Biochemist: The site on this YubB ferredoxin-like domain-containing protein from Bacillota mixes exposed loop backbone and acidic side chains with aromatic and aliphatic groups. How does a binder cover the greasy parts while compensating the polar ones for the water they lose?

The target sequence is: MNKSLNKKVSQIIQQRNLHSIMNNTKWTELISSIIQEMPFPPAFVIKYLTSETKPSIDMMACHYYGDWTGENFPSVEYYFNIEWMKVQPRYYKHRGKLVSPEIVDGSKEFEAILDKCHIPYEIDNEVYCIYGYK

The starting minibinder, 87 residues long, is: MLENPTYSEVKRLAREGRLQNVGRPAVQADGERYNQIVFEYDGKYYRALMNADKEVVLAFEEATEENLIEYIIDPEKSARKLLERLR

Here is the predicted structure of the unmutated complex.
């Protein structure tokens, strides 16, 4: 099973001429720091190299938390398949149809973690994108 | 054979068994989040499609080898195919 996945990933990397940005150590440091240092577990979505499907989750306004502790996050043996991860460090608490949501903003804490770990990132519409490969 | 577990029972079975952990991608449709969980329990593999926002189980079944391979390679597509089967 993992031999076949490794072969597929290697073929994709070669075919798309991708360069590695993250490694297992950097992913582990990022995740550990998020668990320990963020004021709340931010929502995230992962695009895998072997996946043909773009993730469907709308990350711009999130009213839910991410699960970083293992049920929703891949085991370390699958980190090599992460093409990119998007993170919304803001939590949008819904208060009713005619009321603006309350925003809990963890973006300063999230940027501090990324800077501390020396992890490059891009921001698009308030959502952070961390590339495993680019 | 496990039949008609509740949301919390699926979570417990996965915790007591062995979660097949490539990450459970959330699929969003019609403003709701859906998650597929895949796990081994008592020598068998299972998959469940759950509505995370309502905390209900929409599908629960023994997973085939083909289901497992598809899940490992493309977990979002695997979850979406199961969701589309119910719609």

Structural biologist: We can compare each mutant with the incumbent, the best design up to that point. All the structures and outcomes are computed predictions, and none has been tested experimentally.

Biochemist: Take D74H+E76Q in the binder. What do the original residues touch?

Structural biologist: Binder Asp74, in a loop, hydrogen-bonds to target Ser51 and the Glu52 backbone. Binder Glu76, in the third helix, rests against target Thr53 and Pro55 and hydrogen-bonds to Ser56. The mutant underperforms badly in silico, with no reliable placement on the target. Histidine may not reproduce aspartate's compact hydrogen bonding, though either replacement could be responsible.

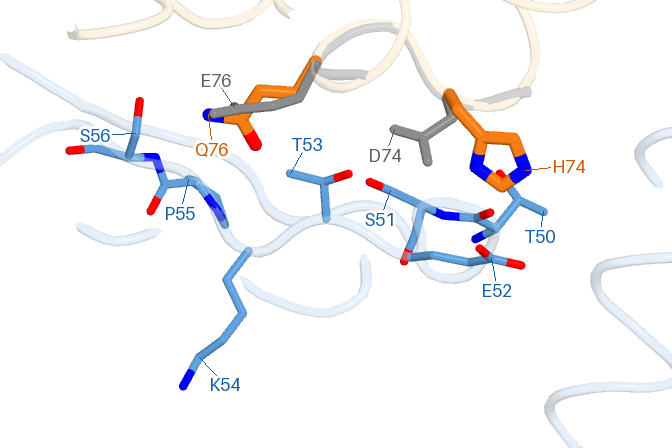
D74H+E76Q overlaid on the starting pose near target Ser51, Glu52, Thr53 and Pro55, with old side chains gray, new ones orange and target residues blue. Here and below, any dashes link polar atoms that lie close in one sampled model; the description keeps to bonds found in a majority of the models.

Biochemist: What about Q20L+R24Q?

Structural biologist: Both lie in one binder loop. Gln20 has no persistent contact, while Arg24 forms a salt bridge with target Glu71 and hydrogen-bonds to its backbone and to Asn72. The pair is predicted to stabilize the complex greatly, and this mutant becomes the incumbent. Binder Leu20 grazes target Tyr78, and Gln24 gives up Glu71 but still packs and hydrogen-bonds with target Asn72. Binder Asn21 now bonds to the target's Glu71 backbone, and binder Ile72 reaches Tyr78, although binder Gln28 leaves target Ile57. Perhaps the shorter glutamine lets the loop settle better, but I cannot separate its effect from the leucine's.

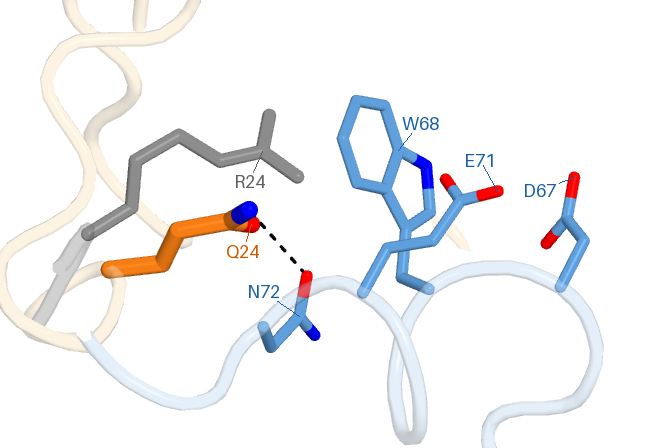
R24Q beside target Asp67, Trp68, Glu71 and Asn72.

Biochemist: With those carried forward, how does Q24F+R33P fare?

Structural biologist: Binder Gln24 bonds to target Asn72, and Arg33, in the binder's second strand, to target Tyr65. In silico this mutant greatly underperforms the incumbent, and its position is uncertain. Phenylalanine has no side-chain amide to offer, and proline removes a backbone NH from a strand, so both contact and fold could suffer.

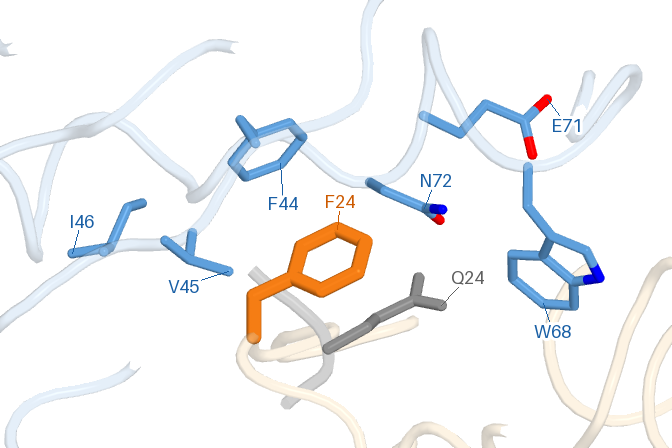
Q24F overlaid on the incumbent's pose near target Phe44, Trp68 and Asn72.

Biochemist: And R33G+E76D?

Structural biologist: This changes the same arginine, with its bond to target Tyr65, and the glutamate lying against target Thr53 and Pro55. It is predicted to destabilize the complex severely. Binder Gly33 makes no lasting contact and Asp76 keeps only target Pro55, although binder Ala14 now meets target Trp68. The shorter residues probably lack the reach, and glycine may also loosen the strand.

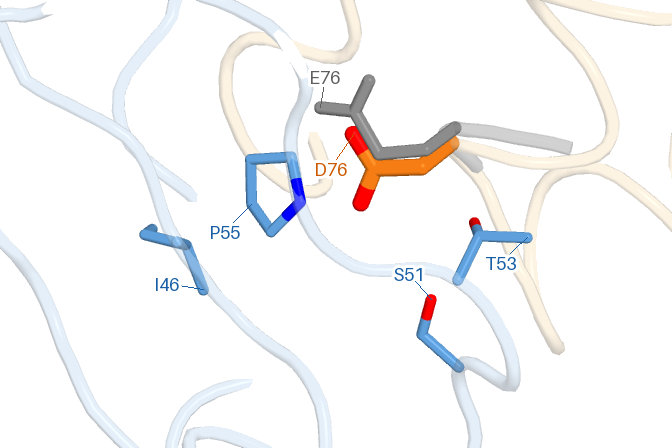
E76D with target Ile46, Ser51, Thr53 and Pro55.

Biochemist: What happens with I69V+E76R?

Structural biologist: Ile69, in the binder's second helix, brushes target Met1, while Glu76 covers target Thr53 and Pro55. The mutant underperforms by a wide margin in silico, leaving no trustworthy contacts to inspect. Arginine's length or reversed charge may fit poorly, but the methyl group lost at 69 could matter too.

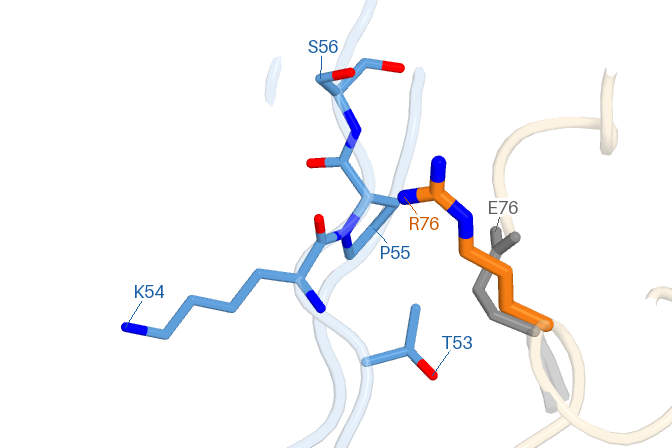
E76R superimposed on the incumbent's pose beside target Thr53, Lys54 and Pro55.

Biochemist: How about L68F+D74S?

Structural biologist: Binder Leu68, also in the second helix, just reaches target Met1. Binder Asp74 bonds to target Ser51 and the Glu52 backbone, close to that glutamate's negative charge. These replacements are predicted to destabilize the complex strongly, and no dependable arrangement emerges. Serine removes the like-charge pairing but may be too short to preserve the hydrogen bonds. The phenylalanine's share is unknown.

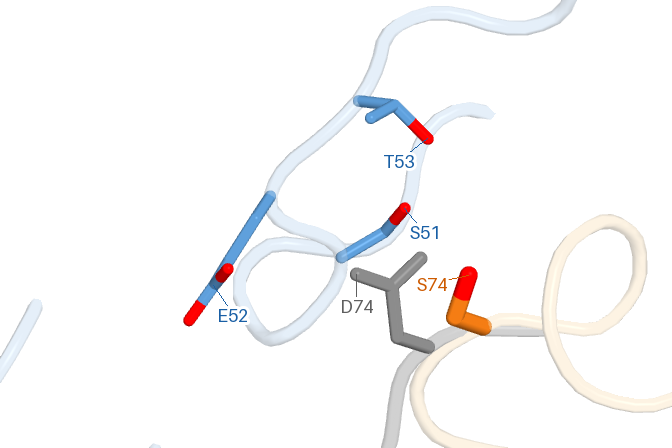
D74S beside target Ser51, Glu52 and Thr53.

Biochemist: What does K11R+A14L do in the binder's first helix?

Structural biologist: Lys11 forms a salt bridge with target Asp67 and leans on Trp68, whereas binder Ala14 has no regular partner. The mutant heavily underperforms in silico and cannot be placed with confidence. Since arginine retains the charge, I suspect added bulk at one or both positions.

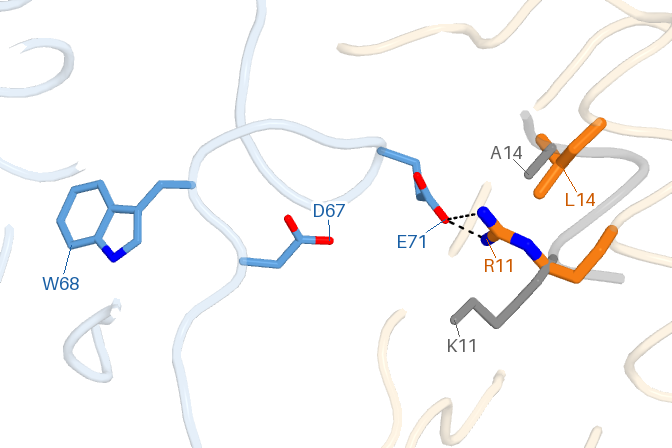
K11R+A14L with target Asp67, Trp68 and Glu71.

Biochemist: And the loop replacements G23M+A52V?

Structural biologist: Binder Gly23 lightly contacts target Phe44, Tyr48, Asn72 and Pro74, and binder Ala52 skims target Trp68. The pair is predicted to destabilize the complex greatly, with the binding geometry unresolved. Those rings might seem inviting for methionine, but glycine may be what lets the backbone approach them.

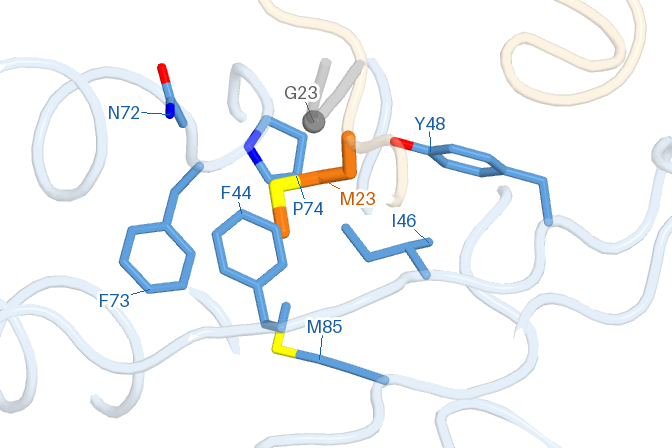
G23M overlaid on the incumbent's pose among target Phe44, Tyr48, Asn72 and Pro74.

Biochemist: What comes of Q24Y+P75M?

Structural biologist: Binder Gln24 engages target Asn72, and Pro75, in the binder's third helix, sits against target Tyr48. In silico the mutant underperforms sharply, without a credible docking position. Tyrosine may be too bulky at 24, while methionine sacrifices a rigid ring suited both to starting a helix and to lying against an aromatic.

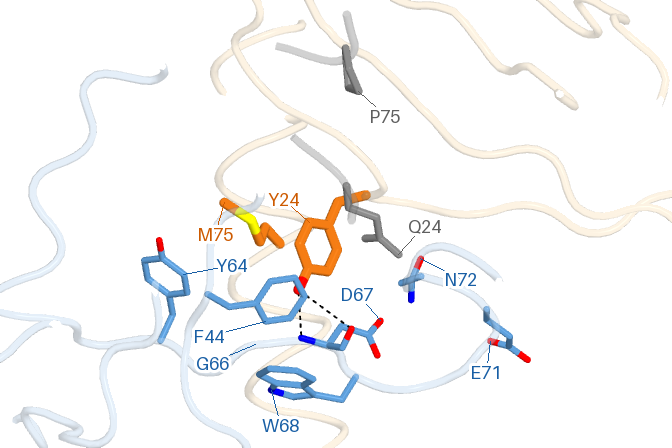
Q24Y+P75M, with target Phe44, Trp68, Glu71 and Asn72 drawn.

Biochemist: How does K11Y+E76L compare?

Structural biologist: Binder Lys11 contacts target Asp67 and Trp68, and binder Glu76 contacts target Thr53 and Pro55. Replacing both is predicted to destabilize the complex substantially. The new contacts are uncertain, but tyrosine cannot form the lysine's salt bridge, and leucine may suit a partly polar loop poorly.

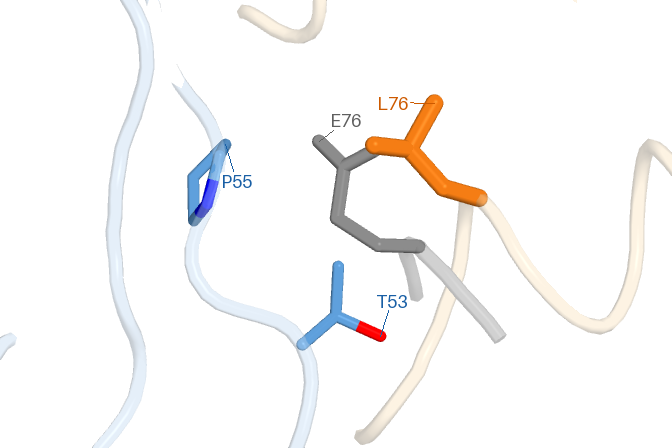
E76L beside target Thr53 and Pro55.

Biochemist: And the adjacent replacements P75V+E76I?

Structural biologist: The binder's proline meets target Tyr48, and its glutamate meets target Thr53 and Pro55. This mutant greatly underperforms in silico and has no well-defined placement. Both new side chains branch at the beta carbon, which could distort the start of the helix.

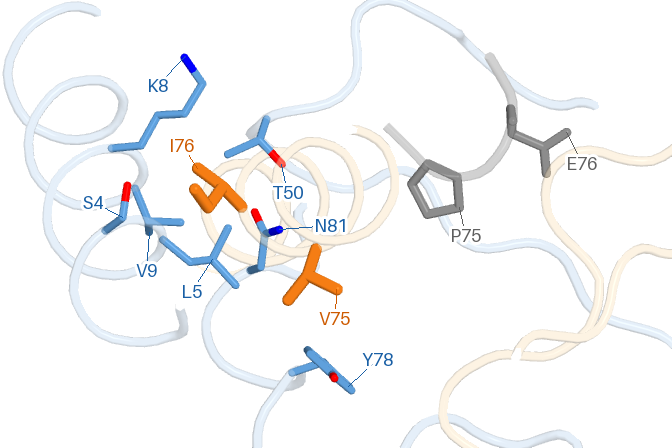
P75V+E76I overlaid on the incumbent's pose, with target Leu5, Lys8, Thr50 and Tyr78 drawn.

Biochemist: What about Q28M+E76H?

Structural biologist: Gln28, in the binder's first strand, has no steady partner in the incumbent, and Glu76 lies on target Thr53 and Pro55. The mutant outperforms in silico and becomes the incumbent. Binder Met28 also lacks a steady contact, while His76 packs against the same two target residues. A flat, polar ring may suit that surface, but the contacts do not explain the gain, and either replacement could supply it.

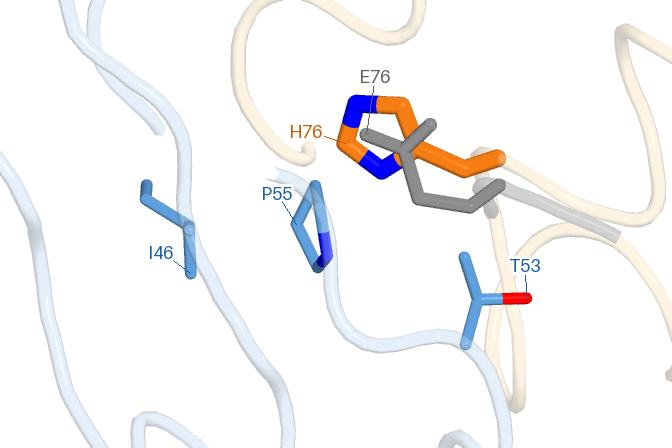
E76H with target Ile46, Thr53 and Pro55.

Biochemist: Keeping that pair too, what does N21G+R80G do?

Structural biologist: Binder Asn21 hydrogen-bonds to the backbone of target Glu71 and Phe73, touches Pro74, and pairs backbone to backbone with Ser75. Arg80, in the binder's third helix, only grazes target Thr53. The replacements are predicted to destabilize the complex severely, leaving its arrangement in doubt. Losing the asparagine's well-connected amide seems the likelier cause, though glycine could also weaken the helix.

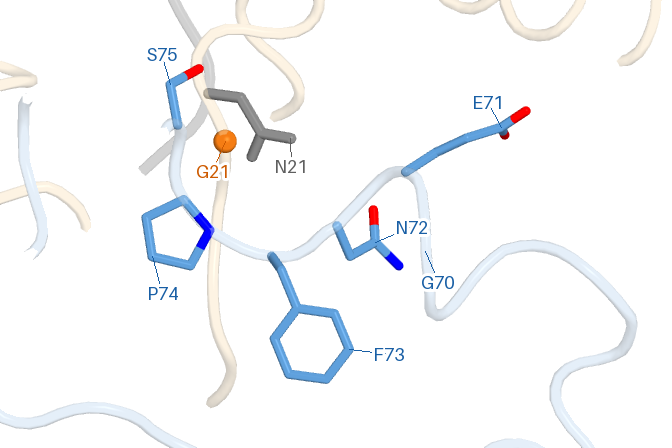
N21G beside target Glu71, Phe73, Pro74 and Ser75.

Biochemist: How does L20V+G23E fare?

Structural biologist: Binder Leu20 brushes target Tyr78, and Gly23 sits lightly against target Phe44, Tyr48 and Asn72 through Pro74. The mutant underperforms by a large margin in silico. Binder Val20 still brushes Tyr78, while Glu23 packs against target Ile46 and bonds to its backbone. Binder Arg80 gains a hydrogen bond to target Thr53, but binder Ile73 loses its backbone pairing with target Ser51. Accommodating a carboxylate among hydrophobic groups may cost more than the new contacts repay.

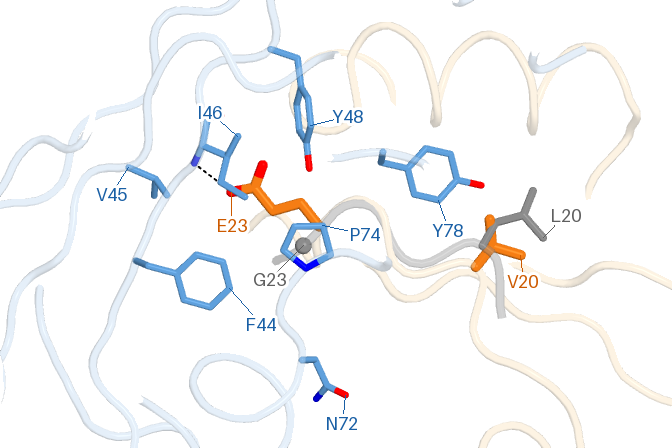
L20V+G23E with target Phe44, Ile46, Tyr48 and Tyr78.

Biochemist: And I69W+I72G, in the binder's second helix?

Structural biologist: Ile69 rests on target Met1, and Ile72 on target Leu5 and Tyr78. This combination is predicted to destabilize the complex strongly, and no placement is convincing. Glycine removes a hydrophobic contact and favors helices poorly, a loss that a bulky tryptophan one turn away probably cannot offset.

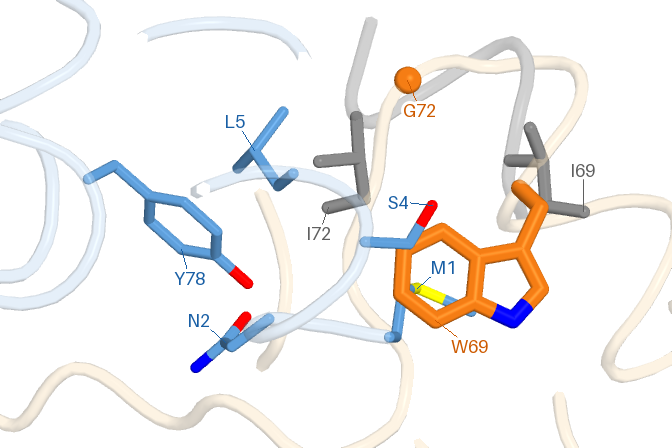
I69W+I72G superimposed on the incumbent's pose near target Met1, Leu5 and Tyr78.

Biochemist: What happens with G23N+L68Q?

Structural biologist: Binder Gly23 has its light contacts around target Phe44 and Pro74, while binder Leu68 now has no consistent partner. In silico the mutant badly underperforms, and its contacts cannot be assigned reliably. Hydrophobic, acidic and neutral polar replacements at 23 all accompany large losses, suggesting a need for glycine's size or flexibility, although each comes with another change.

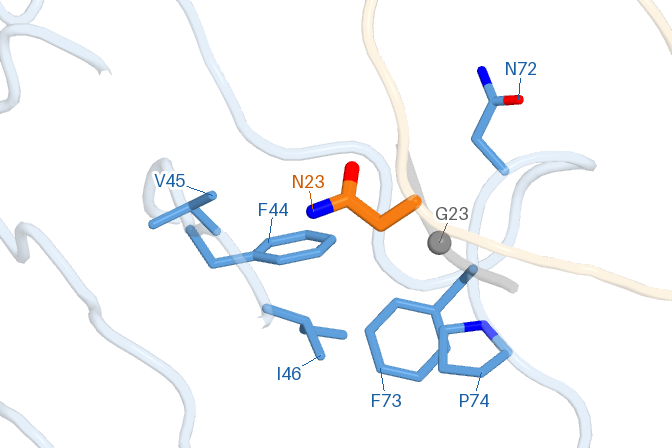
G23N among target Phe44, Ile46, Asn72 and Pro74.

Biochemist: What about V22S+L68F?

Structural biologist: Val22, in the binder loop, packs against target Tyr48 and Tyr78 and bonds to Tyr48 through its own backbone. Binder Leu68 makes no lasting contact. The pair is predicted to destabilize the complex greatly, with no clear binding mode. Serine could keep the backbone bond but would probably cover the rings poorly. L68F also appears in an earlier underperforming mutant, so it may contribute.

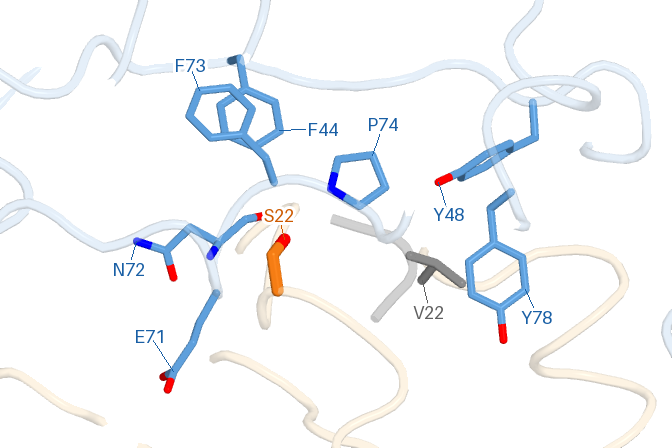
V22S overlaid on the incumbent's pose near target Tyr48, Pro74 and Tyr78.

Biochemist: And N21V+Q24K?

Structural biologist: Binder Asn21 bonds to the target backbone at Glu71, Phe73 and Ser75, and binder Gln24 lies against target Asn72. The mutant underperforms heavily in silico, with its orientation unsettled. Valine cannot make the amide's hydrogen bonds, which is a plausible cause, though the lysine's effect is not isolated.

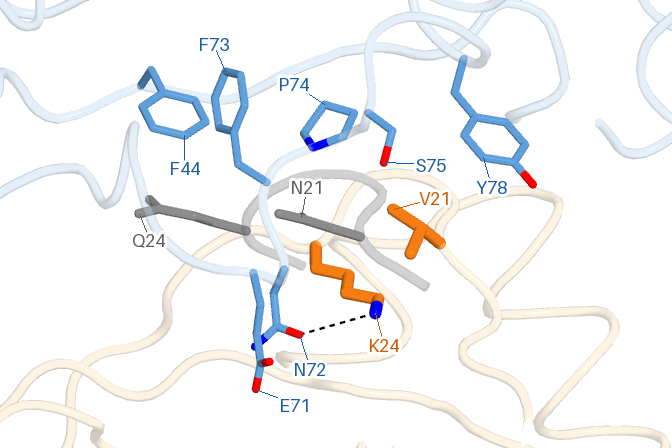
N21V+Q24K beside target Glu71, Asn72, Phe73 and Ser75.

Biochemist: Which design ranks best overall?

Structural biologist: The one carrying Q20L+R24Q+Q28M+E76H, which far outperforms the start in silico and has a confidently predicted interface.

Its sequence is: MLENPTYSEVKRLAREGRLLNVGQPAVMADGERYNQIVFEYDGKYYRALMNADKEVVLAFEEATEENLIEYIIDPHKSARKLLERLR

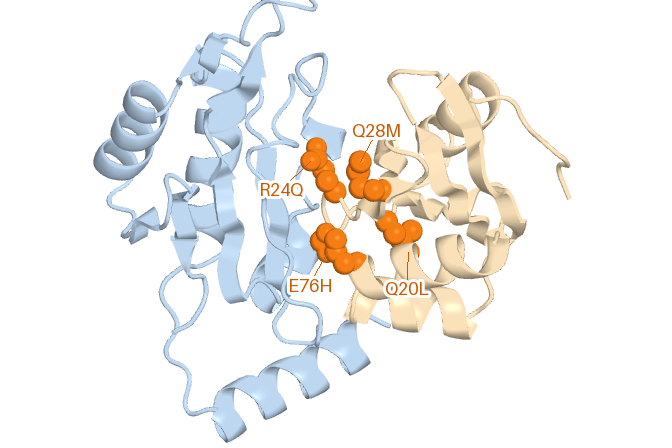
The whole final complex, with the target pale blue, the binder pale orange and side chains that differ from the start as orange spheres.

Biochemist: So what does this target want from a binder?

Structural biologist: The predictions favor a close-fitting binder loop: an amide at 21 to bond with the target backbone, a compact hydrophobe at 22 against target Tyr48 and Tyr78, glycine at 23, and glutamine at 24 beside target Asn72. They also favor aliphatic side chains at binder 69, 72 and 73, covering target Met1, Leu5, Tyr78, Lys8 and Thr50. Next to these, binder Asp74 bonds to the target's Ser51 loop, binder Pro75 meets target Tyr48, and binder His76 lies on target Thr53 and Pro55. Binder Lys11 and Lys77 pair with target Glu71 and Glu52 respectively, and binder Arg33 rests on target Tyr65.

The predictions disfavor side chains at 23, aromatics at 24, the aliphatic replacements at 76, and stripping positions 21, 33 or 72 down to glycine. Because the replacements all come in pairs, these preferences remain inferences, but together they favor preserving the fit to the target's backbone over adding bulk.